# Antibody variants against tubulin-specific chaperone A

Target, tubulin-specific chaperone A: MADPRIKQLRIKTGILKRTYKEKISYEKEAEQIQEKIRKMQEEGQEVYYIKKQDQLLQETQNVIPDTQKRLNAAYHDLKTLVETETELEEAEEYLAAKAVIEESASHITA

Starting antibody Fv, numbered sequentially along each chain: VH: QITLKESGPTLVKPTQTLTLTCTFSGFSLFAALVGISWIRQPPGKALEWLASIDHDGDTENNPSLKSRLTVTKDTSKNQVVLTMTNMDPVDTATYYCARSDSRYGQGGAFKVWGQGTLVTVSS VL: DIQMTQSPSSLSTSVGDRVTITCRASQGILDKLAWYQQKPGKAPKLLIYAASKLQSGVASRFSGSGSGTDFTFTISSLQPEDVATYFCQQYYAEPWTFGQGTKLEIK

This is the structural model for those sequences.
Amino acid sequence: MADPRIKQLRIKTGILKRTYKEKISYEKEAEQIQEKIRKMQEEGQEVYYIKKQDQLLQETQNVIPDTQKRLNAAYHDLKTLVETETELEEAEEYLAAKAVIEESASHITA
Amino acid sequence: QITLKESGPTLVKPTQTLTLTCTFSGFSLFAALVGISWIRQPPGKALEWLASIDHDGDTENNPSLKSRLTVTKDTSKNQVVLTMTNMDPVDTATYYCARSDSRYGQGGAFKVWGQGTLVTVSS
Amino acid sequence: DIQMTQSPSSLSTSVGDRVTITCRASQGILDKLAWYQQKPGKAPKLLIYAASKLQSGVASRFSGSGSGTDFTFTISSLQPEDVATYFCQQYYAEPWTFGQGTKLEIK
């Protein structure tokens, strides 16, 4: 039977890693849509098509706040576990958790 | 229209390596938030997620099978390939590829599935 | 891994009846739960995601509720075409895991 703390490290690391990647992906998509809109305006494309892209941009941007809240929660949840369970500091799962915490830290807002 | 189709051998002998191909159309795997997963279902049993690959080429494997699984993609051919080593009769299952999209909170839910291919592992 | 336990394992009921299936997660998964329908020889079909959100093109008689560990799937009025196996899936933490399924029949 594996140490339940090791299992929780693995699970919480996965949640943080996935939520971080989702936020990055939403931000990349929003930037790509913004750039597409700029090029369409420069090319003088019809307003109807530009408005459709703007609607897509808004839909993409609207999911970012909720994703951010979940990212913040996942970060602090894992960080608390890592700070509490220092006797596990040599475990592979502990080291992986620290790596994801470090990678995602600059994207935490609360 | 988004479609996925699994192809590969239907009979494999124990210890052999299984290679399955998922051919897809109607979307680009370069698009953000999109992933392809392999999922299997032994006859009469629950589905088991095996592995996934996303637009960046990042993969995740089920830890219970991690060393046996490799997932690769060939975006020029619209294909994702699963390789599973050291096959055993307990691996007899229908193998599916399925598409996920993280947009709108759908995360790891699978909206589009291939028809599945039954792989029998027997001597 | 997060285990998903469904009940009942099978259910036989009449056209027009209300059907309820439950799914319990071994730990909290927020609302990261999907429900699928699978007919024999066919791939699963996504019905519900985020515990309660109806997938586009899915009949309104299907619904879901719950959060955390306890989830419920409901068919408000069973139709003949609803004969299938239904199962839940969590997508909160990898590996994604599925319930064993509930086989639904019409008596």
């Amino acid at each position: 039977m594996a140490d339940p703390r090791i299992k929780q490290l693995r699970i919480k690391t996965g949640i943080l890693k996935r939520t971080y990647k989702e936020k990055i992906s939403y931000e990349k998509e929003a930037e790509q849509i913004q750039e597409k809109i700029r090029k369409m305006q420069e090319e003088g494309q019809e307003v109807y098509y530009i408005k459709k892209q703007d609607q897509l941009l808004q839909e993409t941007q609207n999911v970012i706040p909720d994703t951010q809240k979940r990212l913040n929660a996942a970060y602090h949840d894992l960080k608390t576990l890592v700070e509490t369970e220092t006797e596990l500091e040599e475990a592979e799962e502990y080291l992986a958790a620290k790596a994801v915490i470090e990678e995602s830290a600059s994207h935490i807002t609360a | 229209q988004i479609t996925l189709k699994e192809s590969g051998p239907t009979l494999v002998k124990p210890t052999q390596t299984l290679t399955l191909t998922c051919t897809f159309s109607g979307f680009s795997l370069f698009a953000a938030l999109v992933g392809i997963s392999w999922i299997r279902q032994p006859p009469g049993k629950a589905l088991e997620w095996l592995a996934s690959i996303d637009h960046d080429g990042d993969t995740e494997n089920n830890p219970s099978l991690k060393s046996r699984l490799t997932v690769t993609k060939d975006t020029s051919k619209n294909q994702v390939v699963l390789t599973m080593t050291n096959m055993d009769p307990v691996d007899t299952a229908t193998y599916y590829c399925a598409r996920s999209d993280s947009r709108y909170g759908q995360g790891g839910a699978f909206k589009v599935w291939g028809q599945g291919t039954l792989v029998t592992v027997s001597s | 891994d997060i285990q998903m336990t469904q009940s009942p394992s099978s259910l036989s009921t009449s056209v027009g009846d209300r059907v309820t299936i439950t799914c319990r997660a071994s730990q909290g998964i927020l609302d990261k739960l999907a429900w699928y329908q699978q007919k024999p020889g066919k791939a699963p079909k996504l019905l519900i995601y985020a515990a309660s959100k109806l997938q586009s093109g899915v009949a309104s008689r299907f619904s879901g509720s719950g959060s955390g560990t306890d989830f419920t799937f409901t068919i408000s009025s069973l139709q003949p075409e609803d004969v299938a196996t239904y199962f839940c899936q969590q997508y909160y933490a990898e590996p994604w895991t599925f319930g064993q399924g509930t086989k639904l029949e019409i008596k």

All structures and binding outcomes described here were predicted by computation, and none was measured in an experiment.

## CDR-L3 and the VH loops

The first variant changed VL alanine 93 to glutamate in the starting design, which served as the template, and was predicted to diminish binding greatly. In the template, this CDR-L3 alanine rested against target Ile15. The variant could not be placed on the target with confidence, so the glutamate's contacts were unknown. A likely explanation was that a methyl group suited the nonpolar isoleucine surface, whereas a longer, charged side chain would have to shed water and find extra room there. VL Ala93 was kept.

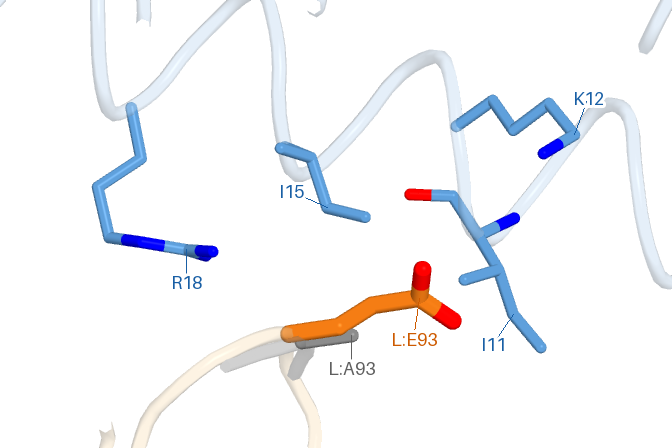
VL alanine 93 to glutamate, overlaid on the template's pose, with the old side chain in gray, the new one in orange, and target Ile11, Lys12, Ile15 and Arg18 in blue. Here and below, any dashes link polar atoms that lie close in one sampled model; the description keeps to bonds found in a majority of the models.

VH leucine 33 to asparagine was combined with VH histidine 55 to valine, and the pair was predicted to be damaging. VH Leu33, in CDR-H1, had lain against target Ser25 and Tyr26, while VH His55, in CDR-H2, had only grazed Ser25. No reliable model of the new complex emerged. Replacing a hydrophobic side chain with a polar amide beside the tyrosine ring was a plausible cost, but its effect could not be separated from that of the valine. Neither mutation was carried forward.

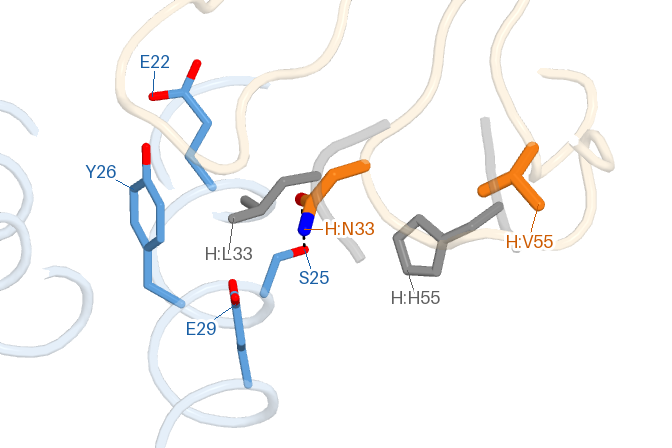
VH leucine 33 to asparagine and VH histidine 55 to valine, shown with target Glu22, Ser25, Tyr26 and Glu29.

Predicted binding was essentially unchanged when VH tyrosine 104 to glycine was paired with VL leucine 30 to aspartate. The CDR-H3 tyrosine had leaned on target Glu59 and formed a hydrogen bond with it, whereas the glycine merely brushed target Tyr26. VL position 30, in CDR-L1, held no consistent contact as either residue. Elsewhere, VH Asp56 came to rest against target Lys21, and VL Ala93 against target Ile11. Either the Glu59 contact was worth little or the other changes offset its loss. The template stayed as it was.

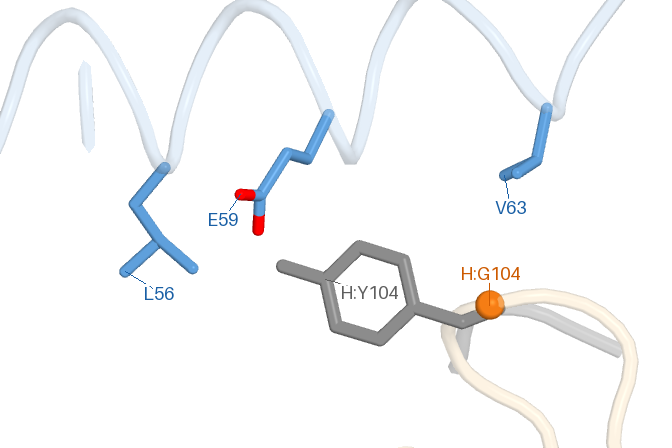
VH tyrosine 104 to glycine, shown with target Leu56, Glu59 and Val63.

Two CDR-L3 mutations, VL tyrosine 92 to glycine and VL glutamate 94 to glycine, were together predicted to be severely damaging. The tyrosine had sat against target Ile15, and the glutamate had made marginal contact with target Arg18. The variant's position on the target was uncertain. Removing the ring would take away hydrophobic surface, and two glycines could also loosen the loop, making it more costly to hold in a binding shape. Both mutations were dropped.

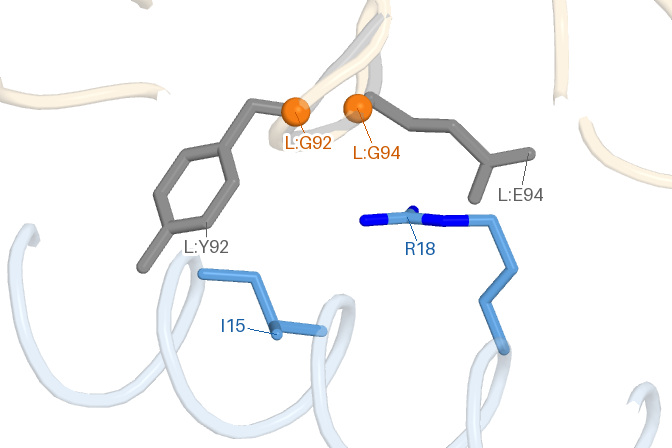
VL tyrosine 92 to glycine and VL glutamate 94 to glycine, overlaid on the template's pose with target Ile15 and Arg18.

## The first and third CDRs of each chain

Changing VL glutamine 27 to valine, in CDR-L1, was predicted to diminish binding. The glutamine had formed a hydrogen bond with target Gln8. Valine, whose side chain cannot do so, settled against target Ile11 instead, and VH Ala32 picked up a contact with target Lys28. The added packing apparently did not repay the loss of the polar partner, and the template retained VL Gln27.

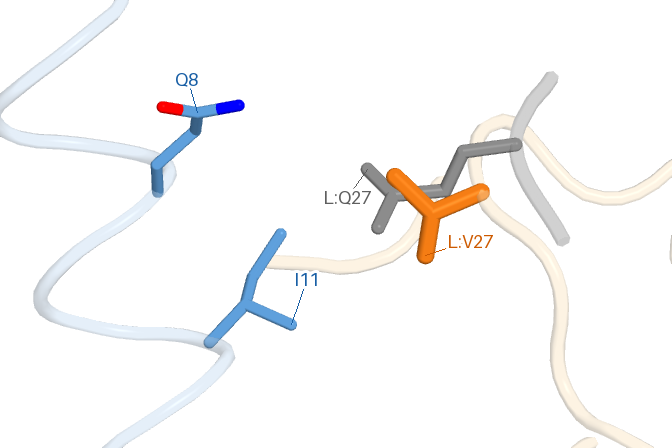
VL glutamine 27 to valine, shown with target Gln8 and Ile11.

The next variant, VH leucine 33 to arginine, was predicted to be damaging. The leucine had fitted against target Ser25 and Tyr26, but the arginine's contacts could not be read because the modelled complex was unreliable. As a single mutation, this variant showed that the position mattered in its own right. Together with the earlier asparagine variant, it suggested that this patch preferred a medium-sized nonpolar side chain to a polar or charged one. The leucine stayed.

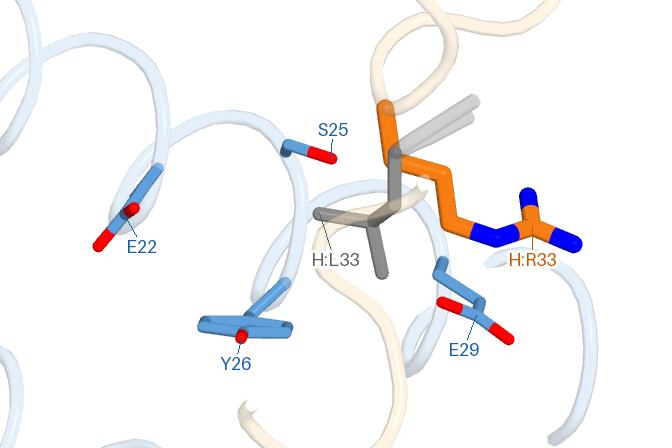
VH leucine 33 to arginine, shown with target Glu22, Ser25, Tyr26 and Glu29.

VH tyrosine 104 to asparagine was predicted to be tolerated, with no real gain or loss. The tyrosine's hydrogen bond and close contact with target Glu59 gave way to glancing contacts with Glu59 and Val63. This time there was no second mutation to compensate, which strengthened the inference that the tyrosine contributed little despite looking well engaged. The asparagine was not adopted.

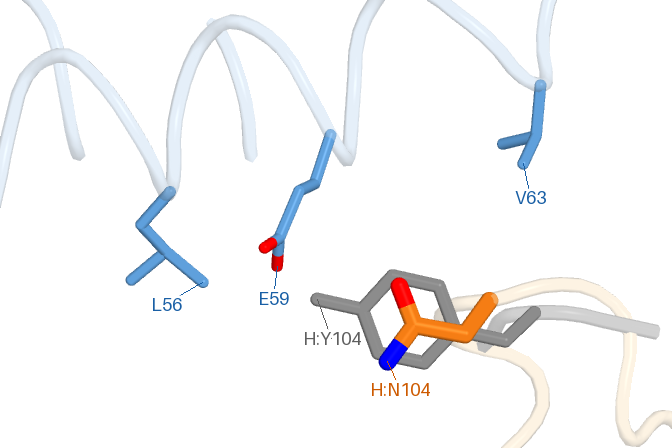
VH tyrosine 104 to asparagine, shown with target Leu56, Glu59 and Val63.

A variant carrying VH glycine 105 to proline and VL tyrosine 92 to proline was predicted to diminish binding sharply. The CDR-H3 glycine had scarcely reached target Tyr26, while the CDR-L3 tyrosine had covered part of target Ile15. No dependable binding arrangement was found for the variant. Proline restricts the backbone and lacks an amide hydrogen, so either loop might have been distorted, on top of the loss of the aromatic ring. Neither proline was kept.

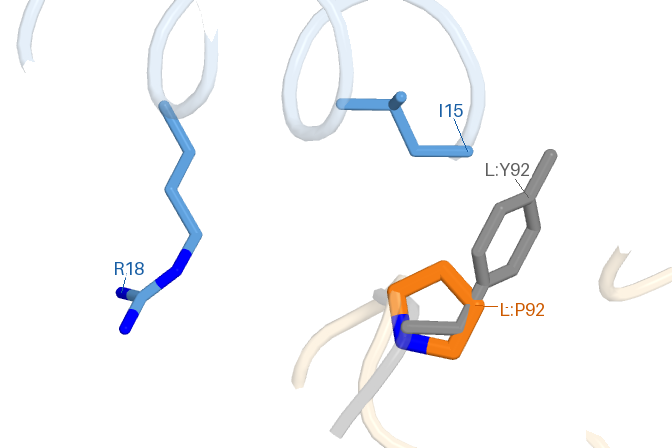
VL tyrosine 92 to proline, shown with target Ile15 and Arg18.

## CDR-H2, CDR-H3 and CDR-L3

Mutating VH aspartate 58 to isoleucine was predicted to be highly damaging. In the template, this CDR-H2 aspartate and its neighbour VH Asp54 both formed salt bridges with target Lys21. The isoleucine variant gave no trustworthy complex to inspect. The size of the loss from one mutation suggested that the charge pair was important, and that VH Asp54 could not make up for a branched hydrocarbon taking the place of the other carboxylate. VH Asp58 remained.

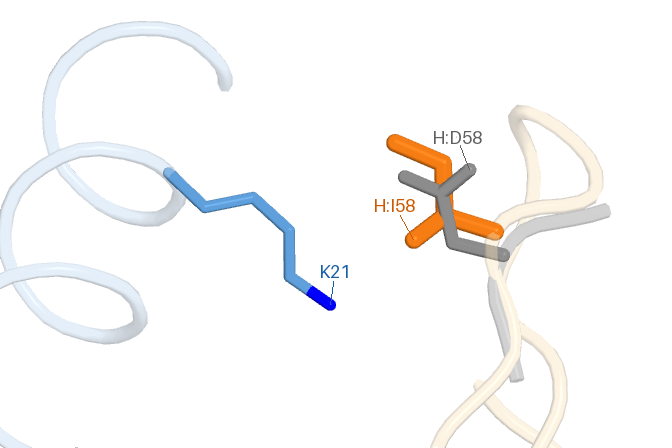
VH aspartate 58 to isoleucine, shown with target Lys21.

VH arginine 103 to lysine, in CDR-H3, left predicted binding about where it had been. Both side chains formed a salt bridge with target Glu29, so that contact did not seem to need arginine's broad guanidinium group. Because the charge was preserved, the variant did not reveal how much the bridge itself was worth. The template kept its arginine.

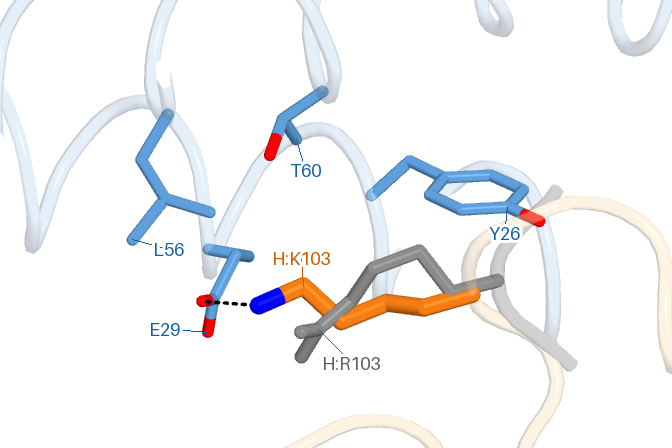
VH arginine 103 to lysine, shown with target Tyr26, Glu29, Leu56 and Thr60.

With VH serine 102 to histidine and VL aspartate 31 to tryptophan, binding was predicted to diminish steeply. The small CDR-H3 serine had tucked against target Glu22 and made a backbone hydrogen bond to target Tyr26. The CDR-L1 aspartate had no lasting contact with the target. Crowding by the histidine ring was one reasonable explanation, but the variant could not be positioned reliably, and the bulky tryptophan might also have disturbed its own loop. Both mutations were set aside.

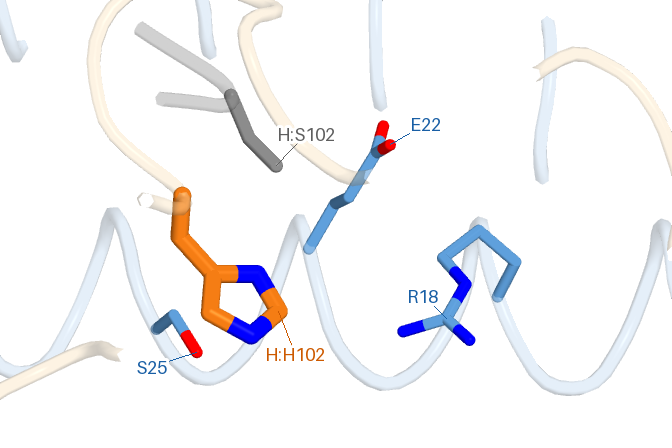
VH serine 102 to histidine, shown with target Arg18, Glu22 and Ser25.

VL tyrosine 92 to methionine, made alongside VL glutamate 94 to arginine, was predicted to be very damaging. What became of the tyrosine's contact with target Ile15 and the glutamate's slight contact with target Arg18 was unclear, as the new complex was poorly defined. A flexible methionine might have been a poor substitute for a flat ring, and the arginine might have been repelled by Arg18. All three variants lacking VL Tyr92 fared much worse, although each carried a second mutation. The template was unchanged.

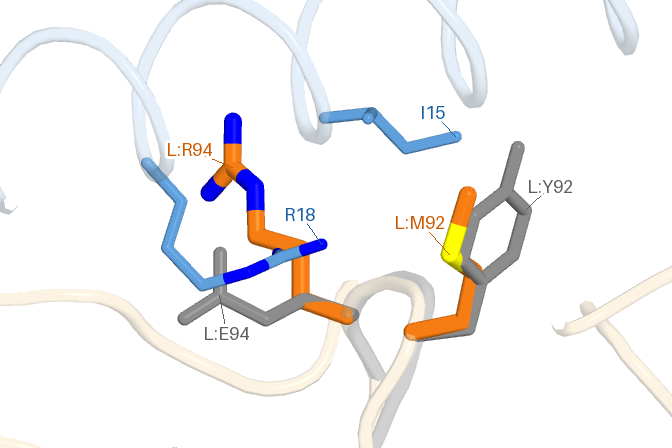
VL tyrosine 92 to methionine and VL glutamate 94 to arginine, overlaid on the template's pose with target Ile15 and Arg18.

The mutation of VH tyrosine 104 to histidine was predicted to be tolerated, performing much like the template. Histidine gave up the hydrogen bond and packing with target Glu59 and only skimmed target Tyr26. Glycine, asparagine and histidine had now all been accepted here, implying that neither a ring nor that hydrogen bond was required. Such a bond may bring little when water can serve both partners equally well. The tyrosine was left in place.

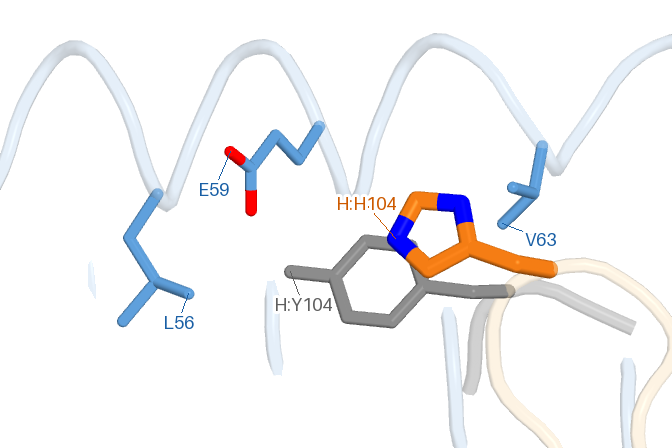
VH tyrosine 104 to histidine, shown with target Leu56, Glu59 and Val63.

## Around target Arg18

VH glycine 35 to glutamate, in CDR-H1, was predicted to boost binding. The glycine had made no stable contact with the target, whereas the glutamate reached target Arg18 and formed a salt bridge. The gain probably came from giving a negative partner to an arginine that already lay against VL Trp96, using a position that had no contact to lose. This variant became the template.

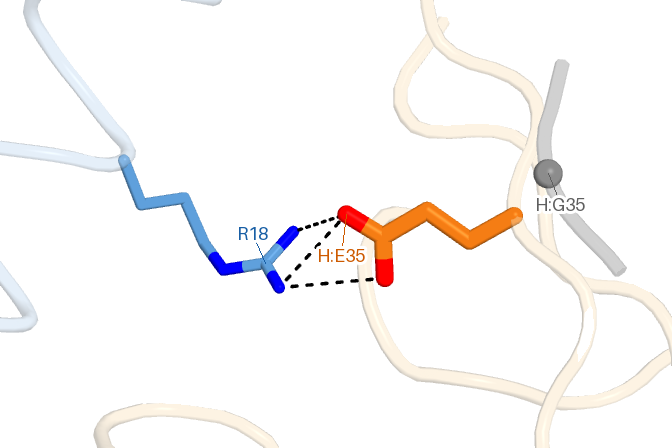
VH glycine 35 to glutamate, shown with target Arg18.

On that template, VH histidine 55 to asparagine and VL glutamate 94 to tryptophan were together predicted to be strongly advantageous. The histidine had lightly touched target Lys21 and Ser25, and the asparagine made no persistent contact. VL Glu94 had formed a salt bridge with target Arg18 in this template. The tryptophan instead lay against target Lys17, Arg18 and Lys21, and its backbone formed a hydrogen bond with the backbone of target Gly14. Lysine and arginine have long hydrocarbon stems and positive tips, both of which can interact well with an indole ring, and VH Glu35 was still there to pair with Arg18.

Contacts also shifted farther away. VH Ala32 gained packing against target Lys28 and Glu29, and VH Leu33 against Glu29. VH Asp56 lost a salt bridge with target Lys21, and VL Gln27 lost its hydrogen bond with target Gln8. The tryptophan's new contacts made it the likelier source of the gain, but neither mutation was tested alone, so the credit belonged to the pair. Both were carried forward.

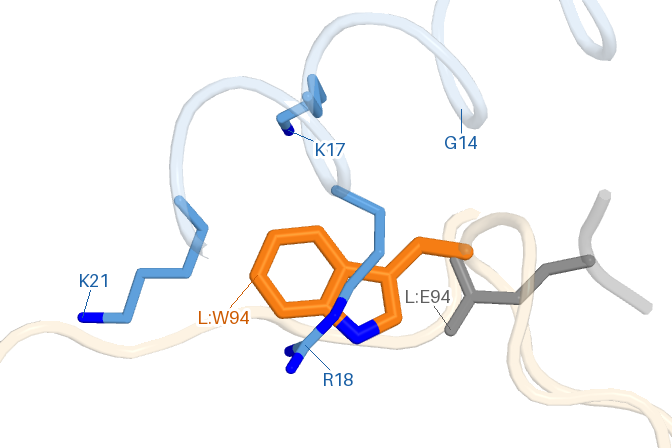
VL glutamate 94 to tryptophan, shown with target Gly14, Lys17, Arg18 and Lys21.

## The whole interface

The best design of the series carried VH Glu35, VH Asn55 and VL Trp94. It was predicted to bind far better than the starting design, and its interface was modelled with confidence.

Final sequence: VH: QITLKESGPTLVKPTQTLTLTCTFSGFSLFAALVEISWIRQPPGKALEWLASIDNDGDTENNPSLKSRLTVTKDTSKNQVVLTMTNMDPVDTATYYCARSDSRYGQGGAFKVWGQGTLVTVSS VL: DIQMTQSPSSLSTSVGDRVTITCRASQGILDKLAWYQQKPGKAPKLLIYAASKLQSGVASRFSGSGSGTDFTFTISSLQPEDVATYFCQQYYAWPWTFGQGTKLEIK

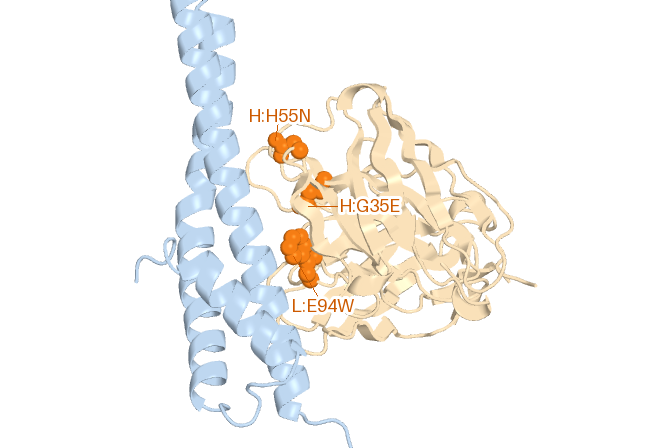
The whole final complex, with the target in pale blue, the antibody in pale orange, and the side chains that differ from the start as orange spheres.

The predictions favored a binder that met the target's basic helical patch of Lys17, Arg18 and Lys21 with both carboxylates and aromatic rings. In the final model, VH Glu60 paired with Lys17, VH Glu35 with Arg18, and VH Asp54 and Asp58 with Lys21. VL Trp94 lay across all three target residues, and VL Trp96 against Arg18. Single mutations supported the acidic side chains at VH 35 and 58, while the case for VL Trp94 rested on a double mutation and its modelled contacts.

Beside that patch, the predictions favored nonpolar packing: a small residue at VL 93 and probably an aromatic one at VL 92 against target Ile15, and leucine at VH 33 against target Ser25 and Tyr26. A small side chain at VH 102 appeared the safer choice. Glutamine was preferred to valine at VL 27, although its hydrogen bond was absent from the final design and so might not have been the whole reason. There was more freedom at VH 103, which accepted lysine, and at VH 104, which accepted every replacement tried.

The predictions weighed against charged side chains at VL 93 or VH 33, and against exchanging the acid at VH 58 for a hydrophobic residue. On the less direct evidence of paired mutations, they also disfavored glycine or proline substitutions in CDR-L3, proline at VH 105, added bulk at VH 102 or VL 31, and a positive charge at VL 94 facing the target's basic helix.